# Mutating a minibinder against a HAD family hydrolase

The target was a HAD family hydrolase from Euryarchaeota.

Target sequence: MKVEIPNYGEVQIDSVIFDLNGTLGESGRVDEEVKHLLERLADKYTVVVISSDTFGTLEEELGGLPVRIARASNASEKVEIARGYAPYAAVGNGNNDVAMLEGAELTFCVIGKEGATVDALLASDVVVTDVRDAIAMLLDEKKLIATLRG

Starting minibinder sequence: VEITEEEYKRLFDELVEAQRRMRRGDPDGLEDFLERGDGILLALSDDPEQRAAAEAAKGEALAKVERGEDPRPPFKRYQRLVFRVLRERLEQ

Here is the predicted structure of the unmutated complex.
């Protein structure tokens, strides 16, 4: 996506990076509706899902999706992965996401069932209570513009 | 001018860390980021419109700080331009 947003500036995004737990899903699981949205995102972007794979379900849950799976368990590992996908949008919720968020073109914080940290909120351009809403803005430039224009 | 992948990683990580210091309340964080960003723009940008946009965003952010207003929207515009210049000069 390359879009000019009034009073916000130009945003260019080739990749979208999600943290798994607390952002896309819970306890290593991702809802079927979210999986379908990830397939649609992958038609427009390189989609990357970052996980520590604590629950051992990563390949079972995501293996059939047109997404790239990256393992990382701390902020330094996440930003190292993310840097390789610039220009990127990042979607997260926790303190381990902050460094990755700081280097992004566009940032979303998800206040979901696991909550979000204050630092992740403050590093984000957009806060949502459902990751599906962040995905909808990335799929529809008009929604993104309506939210960010000043 | 082009930069190596190693230089890209270093400069990227330095910008990220300066921003994190700013958000943690380090009083020098904003100035440090702006100094690093200006250095990148001067050394690496060959697009006058890009440089003018970055300078305007920086000026707006600093004016908002002086007035006690929220500098984050113009700061984010500056930040995006700096990271974009850095990426554009990465060797293919």
């Amino acid at each position: 996506m390359k879009v000019e947003i009034p009073n916000y500036g130009e945003v260019q995004i080739d990749s979208v990076i999600f943290d798994l737990n607390g952002t896309l899903g819970e306890s290593g699981r991702v809802d079927e509706e979210v999986k379908h949205l990830l397939e649609r995102l992958a038609d427009k972007y390189t989609v990357v899902v970052i996980s520590s794979d604590t629950f051992g379900t990563l390949e079972e849950e995501l293996g059939g999706l047109p997404v790239r799976i990256a393992r990382a368990s701390n902020a330094s590992e996440k930003v190292e992965i993310a840097r390789g996908y610039a220009p990127y949008a990042a979607v997260g919720n926790g303190n381990n996401d902050v460094a990755m968020l700081e280097g992004a073109e566009l940032t979303f914080c998800v206040i979901g069932k696991e909550g979000a940290t204050v630092d992740a909120l403050l590093a984000s351009d957009v806060v949502v209570t459902d990751v599906r809403d962040a995905i909808a803005m990335l799929l529809d430039e008009k929604k993104l513009i309506a939210t960010l224009r000043g | 001018v082009e930069i190596t992948e190693e230089e890209y990683k270093r400069l990227f990580d330095e910008l990220v860390e300066a921003q994190r210091r700013m958000r943690r309340g380090d009083p020098d964080g904003l100035e440090d980021f702006l100094e690093r960003g200006d250095g990148i723009l001067l050394a690496l940008s060959d697009d006058p419109e890009q440089r003018a946009a970055a300078e305007a965003a920086k000026g707006e952010a600093l004016a908002k700080v002086e007035r006690g207003e929220d500098p984050r929207p113009p700061f984010k515009r500056y930040q995006r331009l700096v990271f974009r210049v850095l990426r554009e000069r990465l060797e293919q």

All structures were computed, and the effect of each mutation was inferred from the modelled interface rather than measured.

## Helices 1 and 4 along the target surface

The first variant carried p.Gln19Tyr in the binder's helix 1. Gln19 had packed against target Glu102 and hydrogen-bonded to it, including to its backbone. No effect on affinity was expected, and the starting design remained the reference for comparison. Tyrosine kept the packing but neither hydrogen bond. Binder Arg20 gained a salt bridge to Glu102 while binder Arg84 lost one to target Glu105, so gains and losses may have cancelled.

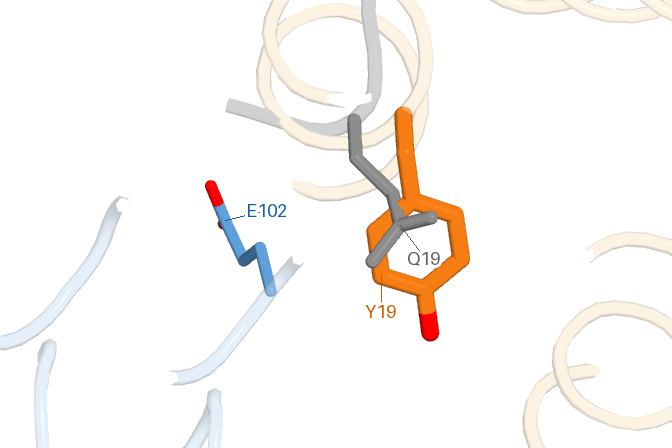
Mutation p.Gln19Tyr beside target Glu102, with the old side chain gray, the new one orange and target residues blue. Here and below, any dashes link polar atoms that lie close in one sampled model; a bond that most other predictions lack is treated as absent in the text.

The next variant combined p.Lys9His and p.Arg80Gln. Binder Lys9 had rested against target Arg83 despite their like charges, and Arg80, in helix 4, had hydrogen-bonded to the backbone of target Tyr8 and Glu10 and packed against target Tyr8 and Glu105. The reference was predicted to remain the better binder. The variant could not be placed reliably on the target. Shorter, neutral glutamine may have served this acidic strand region poorly, although the histidine could also have been responsible.

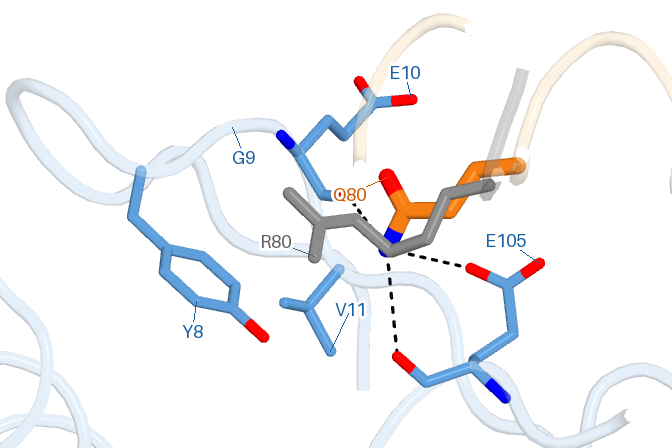
Mutation p.Arg80Gln near target Tyr8, Glu10 and Glu105.

Mutations p.Lys9Gln, p.Phe83Ser and p.Arg87Val were tested together. On the binder, Lys9 had adjoined target Arg83, Phe83 had covered target Gly103, and Arg87 had lain against target Ala86 and Pro87. In predicted binding, the reference held a large advantage. No dependable complex emerged. Glycine, lacking a side chain, leaves room for a bulky nonpolar partner, and serine plausibly left that space unfilled.

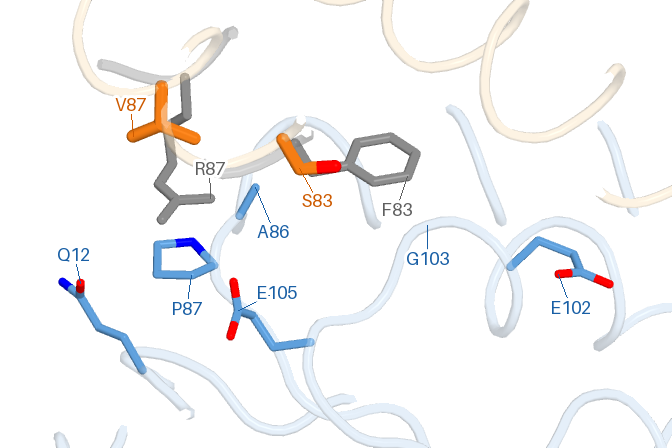
Mutations p.Phe83Ser and p.Arg87Val overlaid on the reference pose, near target Ala86, Pro87 and Gly103.

Another variant joined p.Tyr8Gln, p.Asp13Pro and p.Arg80Ile. Binder Tyr8 had packed against target Arg83, Asp13 had formed a salt bridge with it, and Arg80 had bonded to the backbone of the target strand. The variant was predicted to underperform the reference by a wide margin. Its position on the target was uncertain. Proline tends to disrupt helices, and isoleucine has no side-chain hydrogen-bond donor, so several causes were plausible.

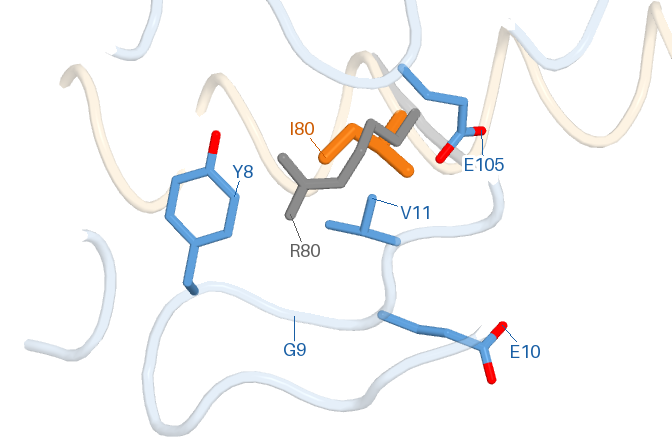
Mutation p.Arg80Ile overlaid on the reference pose, near target Tyr8, Glu10 and Glu105.

Mutation p.Phe12Leu was paired with p.Lys76Val. Binder Phe12 had packed against target Arg83 and Gly103, while Lys76 had formed a salt bridge with Asp125 in a target loop. The predicted effect on affinity was strongly detrimental. No binding arrangement was well defined. Leucine offered less surface than the aromatic ring and valine had no charge, either of which could have mattered.

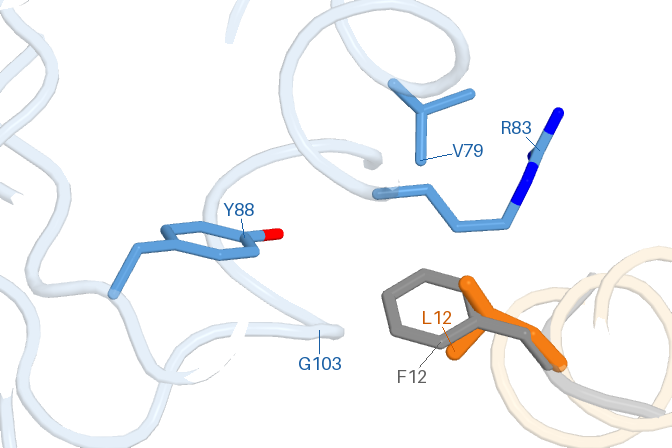
Mutation p.Phe12Leu overlaid on the reference pose, near target Val79, Arg83, Tyr88 and Gly103.

## The surface around target Leu122

The following variant introduced p.Asp13Asn and p.Arg72Lys. Binder Asp13 had paired with target Arg83, whereas Arg72 had only grazed target Leu122. The reference was expected to stay the stronger binder. Asn13 made a hydrogen bond in place of the salt bridge, Lys72 reached the backbone of target Leu122 and Ser124, and binder Arg84 lost its bond to the target Glu10 backbone. The new bonds may not have repaid the lost charge pair, although Lys72 could have carried its own cost.

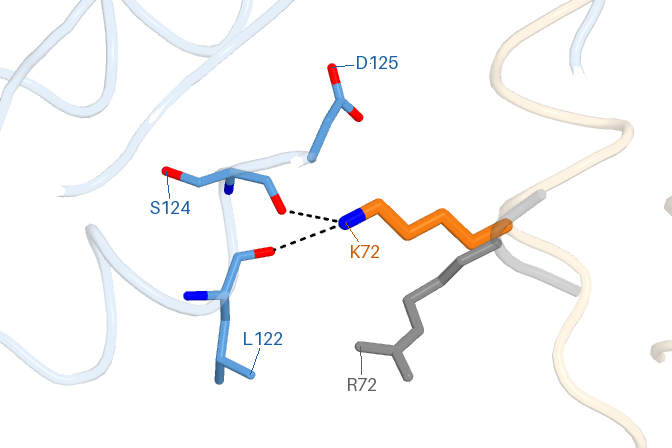
Mutation p.Arg72Lys near target Leu122, Ser124 and Asp125.

Next, p.Phe12Leu and p.Arg80Gln reappeared with p.Arg23Lys. Binder Phe12 had contacted target Arg83 and Gly103, and Arg80 the target strand. Arg23 had formed a salt bridge with target Glu102, bonded to the Leu122 backbone and packed against Leu122 and Ala123. The predicted binding comparison heavily favored the reference. The model settled on no trustworthy pose. Lysine kept the charge but lacked arginine's broad guanidinium group; however, both accompanying mutations had already appeared in poorer variants.

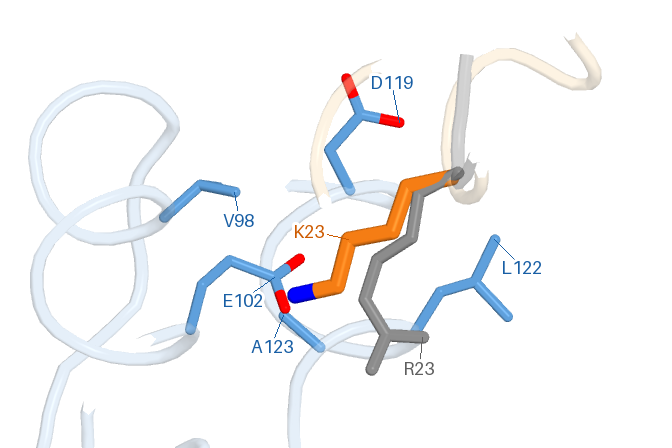
Mutation p.Arg23Lys overlaid on the reference pose, near target Glu102, Leu122 and Ala123.

Mutations p.Arg23Val and p.Lys76Asn replaced the binder's salt-bridge partners for target Glu102 and Asp125, respectively. This variant was predicted to fall far short of the reference. Its contacts could not be assigned with confidence. Removing positive charge opposite both carboxylates was a likely cause, and none of the mutations so far was retained.

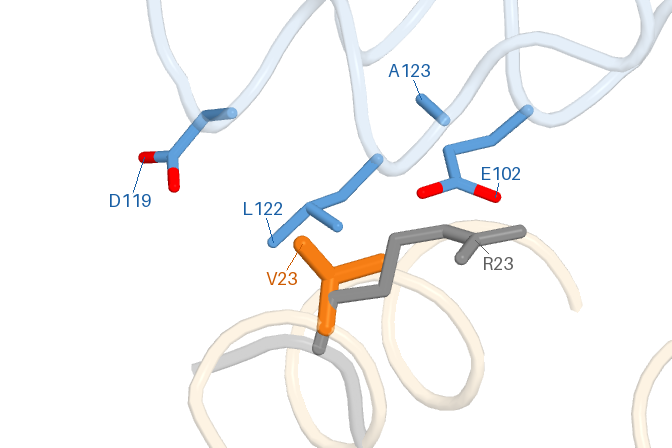
Mutation p.Arg23Val overlaid on the reference pose, near target Glu102, Asp119, Leu122 and Ala123.

## The target strand and the flanking helices

Mutation p.Arg77Gln was tested alone in helix 4. Arg77 had hydrogen-bonded to the backbone of target Asn7 and packed against target Tyr8 and Gly9. The predicted effect on affinity was beneficial, and the variant became the reference. Gln77 stayed against Gly9 and bonded to the Glu10 backbone, while binder Arg80 shifted a backbone bond from target Glu10 to Glu105. Binder Tyr8 and Lys76 also gained backbone bonds, to target Arg83 and Ala104. The shorter amide apparently suited the strand and let the helices settle more favorably.

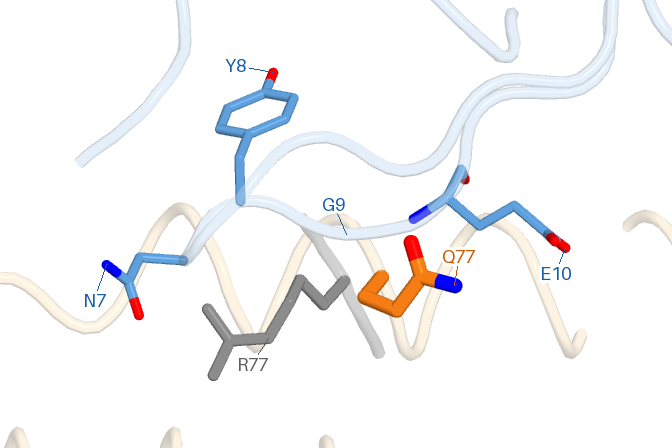
Mutation p.Arg77Gln beside target Asn7, Tyr8, Gly9 and Glu10.

On this background came p.Phe12Ser, p.Arg23Asn and p.Gln79Arg. Binder Phe12 had packed against target Val79, Arg83 and Gly103, Arg23 had spanned target Glu102, Leu122 and Ala123, and Gln79 had bonded to the Glu102 backbone. The reference was predicted to remain by far the better binder. No credible docking arrangement was found. Lost aromatic bulk, lost reach at position 23 and crowding by Arg79 were all possible reasons.

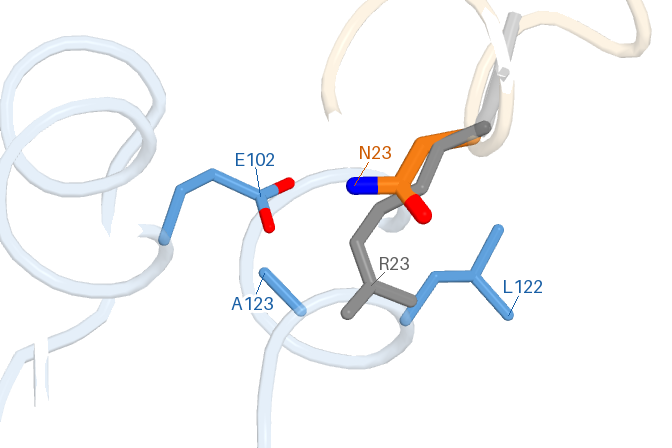
Mutation p.Arg23Asn overlaid on the reference pose, near target Glu102, Leu122 and Ala123.

Mutations p.Tyr8His and p.Arg20Leu both lay in helix 1. Binder Tyr8 had packed against target Arg83 and bonded to its backbone, and Arg20 had rested on target Ala99 and Glu102. The advantage in predicted binding went to the reference. His8 kept the packing without the bond, Leu20 contacted target Val98 and Ala99, and binder Arg80 lost a salt bridge to target Glu105. The new nonpolar contact may have been worth less than the polar interactions lost.

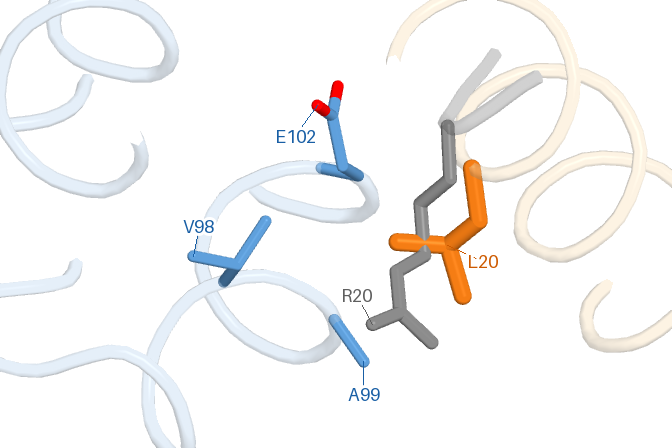
Mutation p.Arg20Leu near target Val98, Ala99 and Glu102.

## The binder's framework and the interface rim

The next variant carried p.Glu2Leu, in the binder's terminal loop, and p.Gly59Ala, in helix 3. Neither original residue had made lasting contact with the target. The variant was predicted to outperform the reference, and both mutations were kept. Neither replacement engaged the target, so the contacts did not explain the gain. Alanine favors helices more than glycine and might have steadied the fold, but its contribution was not isolated.

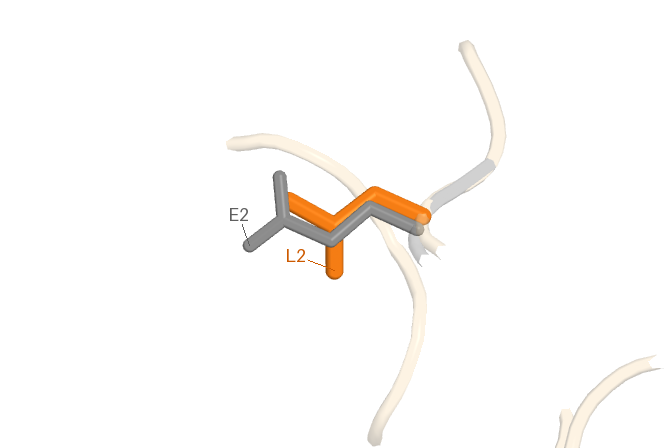
Mutation p.Glu2Leu, with no target residue close enough to be drawn.

Mutation p.Arg23Met was combined with p.Pro73Ile. Binder Arg23 had linked target Glu102 with Leu122 and Ala123, and Pro73 had packed against target Tyr8. The expected effect on affinity was detrimental, so the reference stood. Ile73 kept its contact, but Met23 only brushed Glu102 and Leu122, and binder Gln77 and Arg84 lost their bonds to the target Glu10 backbone. Methionine's length probably could not substitute for arginine's charge and donors, although Ile73 may have disturbed the strand contacts.

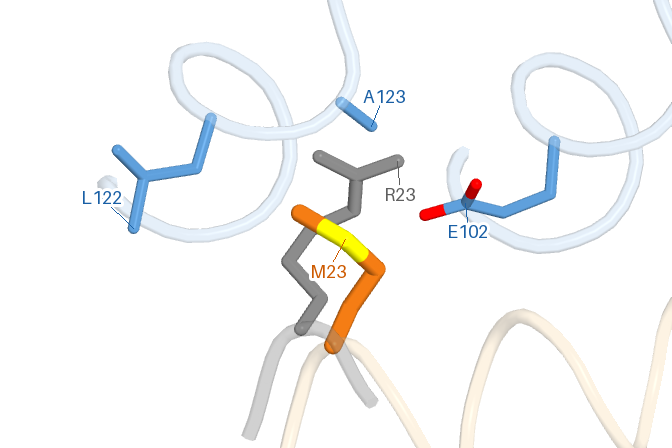
Mutation p.Arg23Met near target Glu102, Leu122 and Ala123.

Mutations p.Arg24Lys and p.Phe83Leu followed. Binder Arg24 had had no consistent target partner, while Phe83 had covered target Gly103. The reference was predicted to be outperformed, and this variant replaced it. Lys24 formed a salt bridge with target Asp119, Leu83 still covered Gly103, and binder Arg20 paired with target Glu102, though some helix 1 contacts disappeared. The added charge pairs may have driven the gain. Leucine, unlike the earlier serine, apparently retained enough nonpolar bulk.

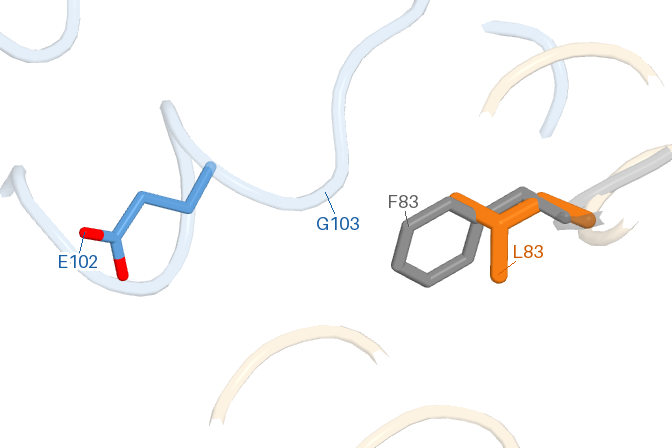
Mutation p.Phe83Leu near target Glu102 and Gly103.

## The patch around target Arg83 and Gly103

A further variant combined p.Phe12Trp with p.Arg36Ala and p.Gly39Ala. Binder Phe12 had packed against target Arg83 and Gly103; the other residues, in helix 2, had made no persistent target contact. The predicted binding advantage went to the variant, which became the reference. Trp12 kept both partners and extended to target Ala86 and Tyr88, while the alanines stayed clear of the target. A larger ring plausibly filled the patch better, consistent with the poor results of the leucine and serine variants, but the alanines may also have helped by stabilizing their helix.

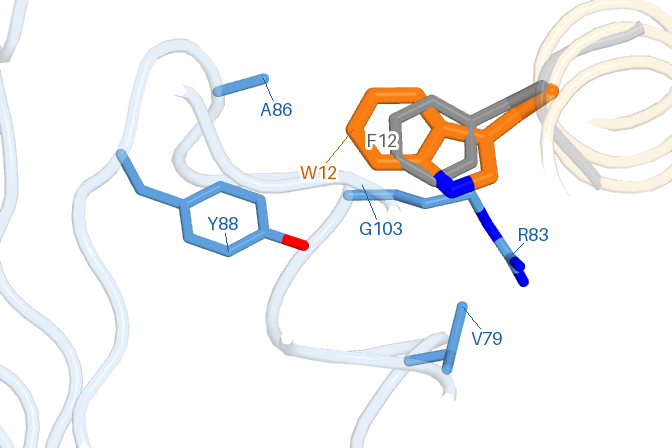
Mutation p.Phe12Trp among target Val79, Arg83, Ala86, Tyr88 and Gly103.

## The beginning of helix 4

Mutation p.Arg72His changed a binder residue that had no regular target contact in the reference. The variant was predicted to underperform the reference and was set aside. His72 made only glancing contact with target Asp125. Binder Arg80 gained a salt bridge to Asp125, while binder Arg87 lost a bond to the target Gly84 backbone. These exchanges did not clearly explain the decline.

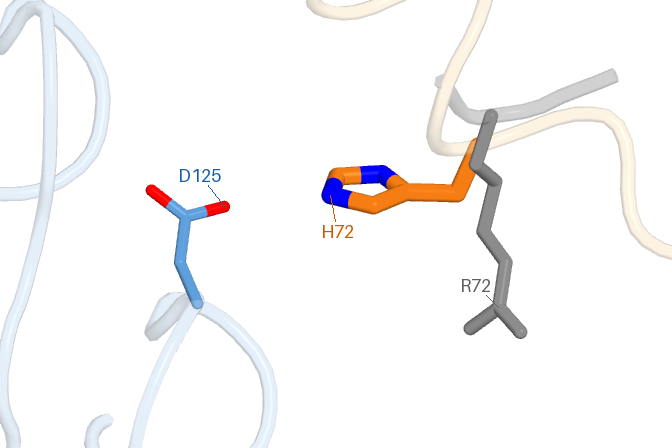
Mutation p.Arg72His near target Asp125.

Mutation p.Pro74Ala likewise replaced a binder residue without a stable target partner. No effect on affinity was expected, and the reference was unchanged. Ala74 also stayed off the interface, suggesting that either residue suited this position.

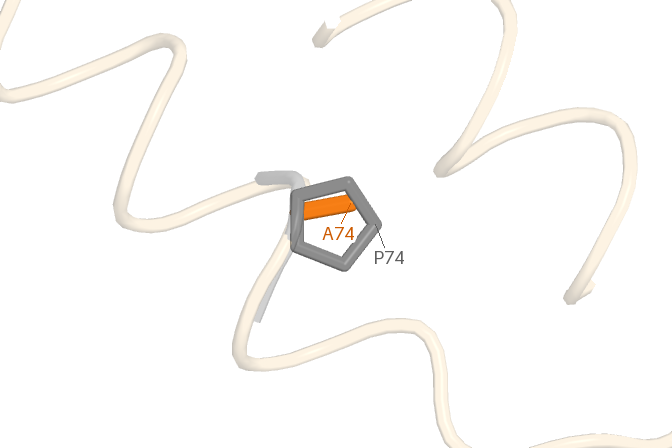
Mutation p.Pro74Ala, with no target residue close enough to be drawn.

## The resulting interface

The best design carried p.Glu2Leu, p.Phe12Trp, p.Arg24Lys, p.Arg36Ala, p.Gly39Ala, p.Gly59Ala, p.Arg77Gln and p.Phe83Leu. It was predicted to bind far better than the starting design, with a confidently modelled interface.

Final sequence: VLITEEEYKRLWDELVEAQRRMRKGDPDGLEDFLEAGDAILLALSDDPEQRAAAEAAKAEALAKVERGEDPRPPFKQYQRLVLRVLRERLEQ

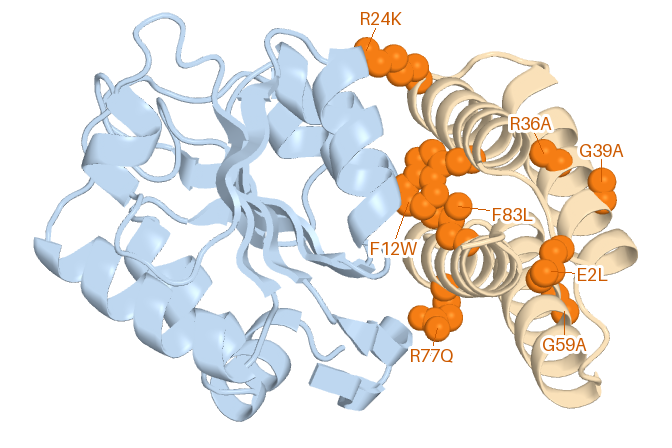
The final complex, with the target pale blue, the binder pale orange and side chains differing from the start shown as orange spheres.

The predictions favored a packed center surrounded by complementary charges, with binder helices 1 and 4 carrying the interface. At the center, they favored a large aromatic residue at binder position 12, against target Arg83, Ala86, Tyr88 and Gly103, and a substantial nonpolar residue at position 83, over Gly103. Binder Tyr8 and Asp13 supplied a backbone hydrogen bond and a negative charge for target Arg83.

The target's acidic residues were met by long, positive side chains: binder Arg20 and Arg23 at Glu102, Lys24 at Asp119, Lys9 at Glu80, Arg80 at Glu105, and Arg84 at Glu10 and Glu105. Exposed target backbone took hydrogen bonds from binder Lys76, Gln77, Gln79 and Arg87. Glutamine at position 77 was the only improvement isolated by a single mutation.

The predictions argued against shrinking binder position 12, placing serine at 83, neutralizing Asp13 or Lys76, and replacing Tyr8, Lys9, Arg23 or Arg80, although all of these changes were tested in combinations. They also favored keeping Arg72, despite its lack of a steady contact with the target.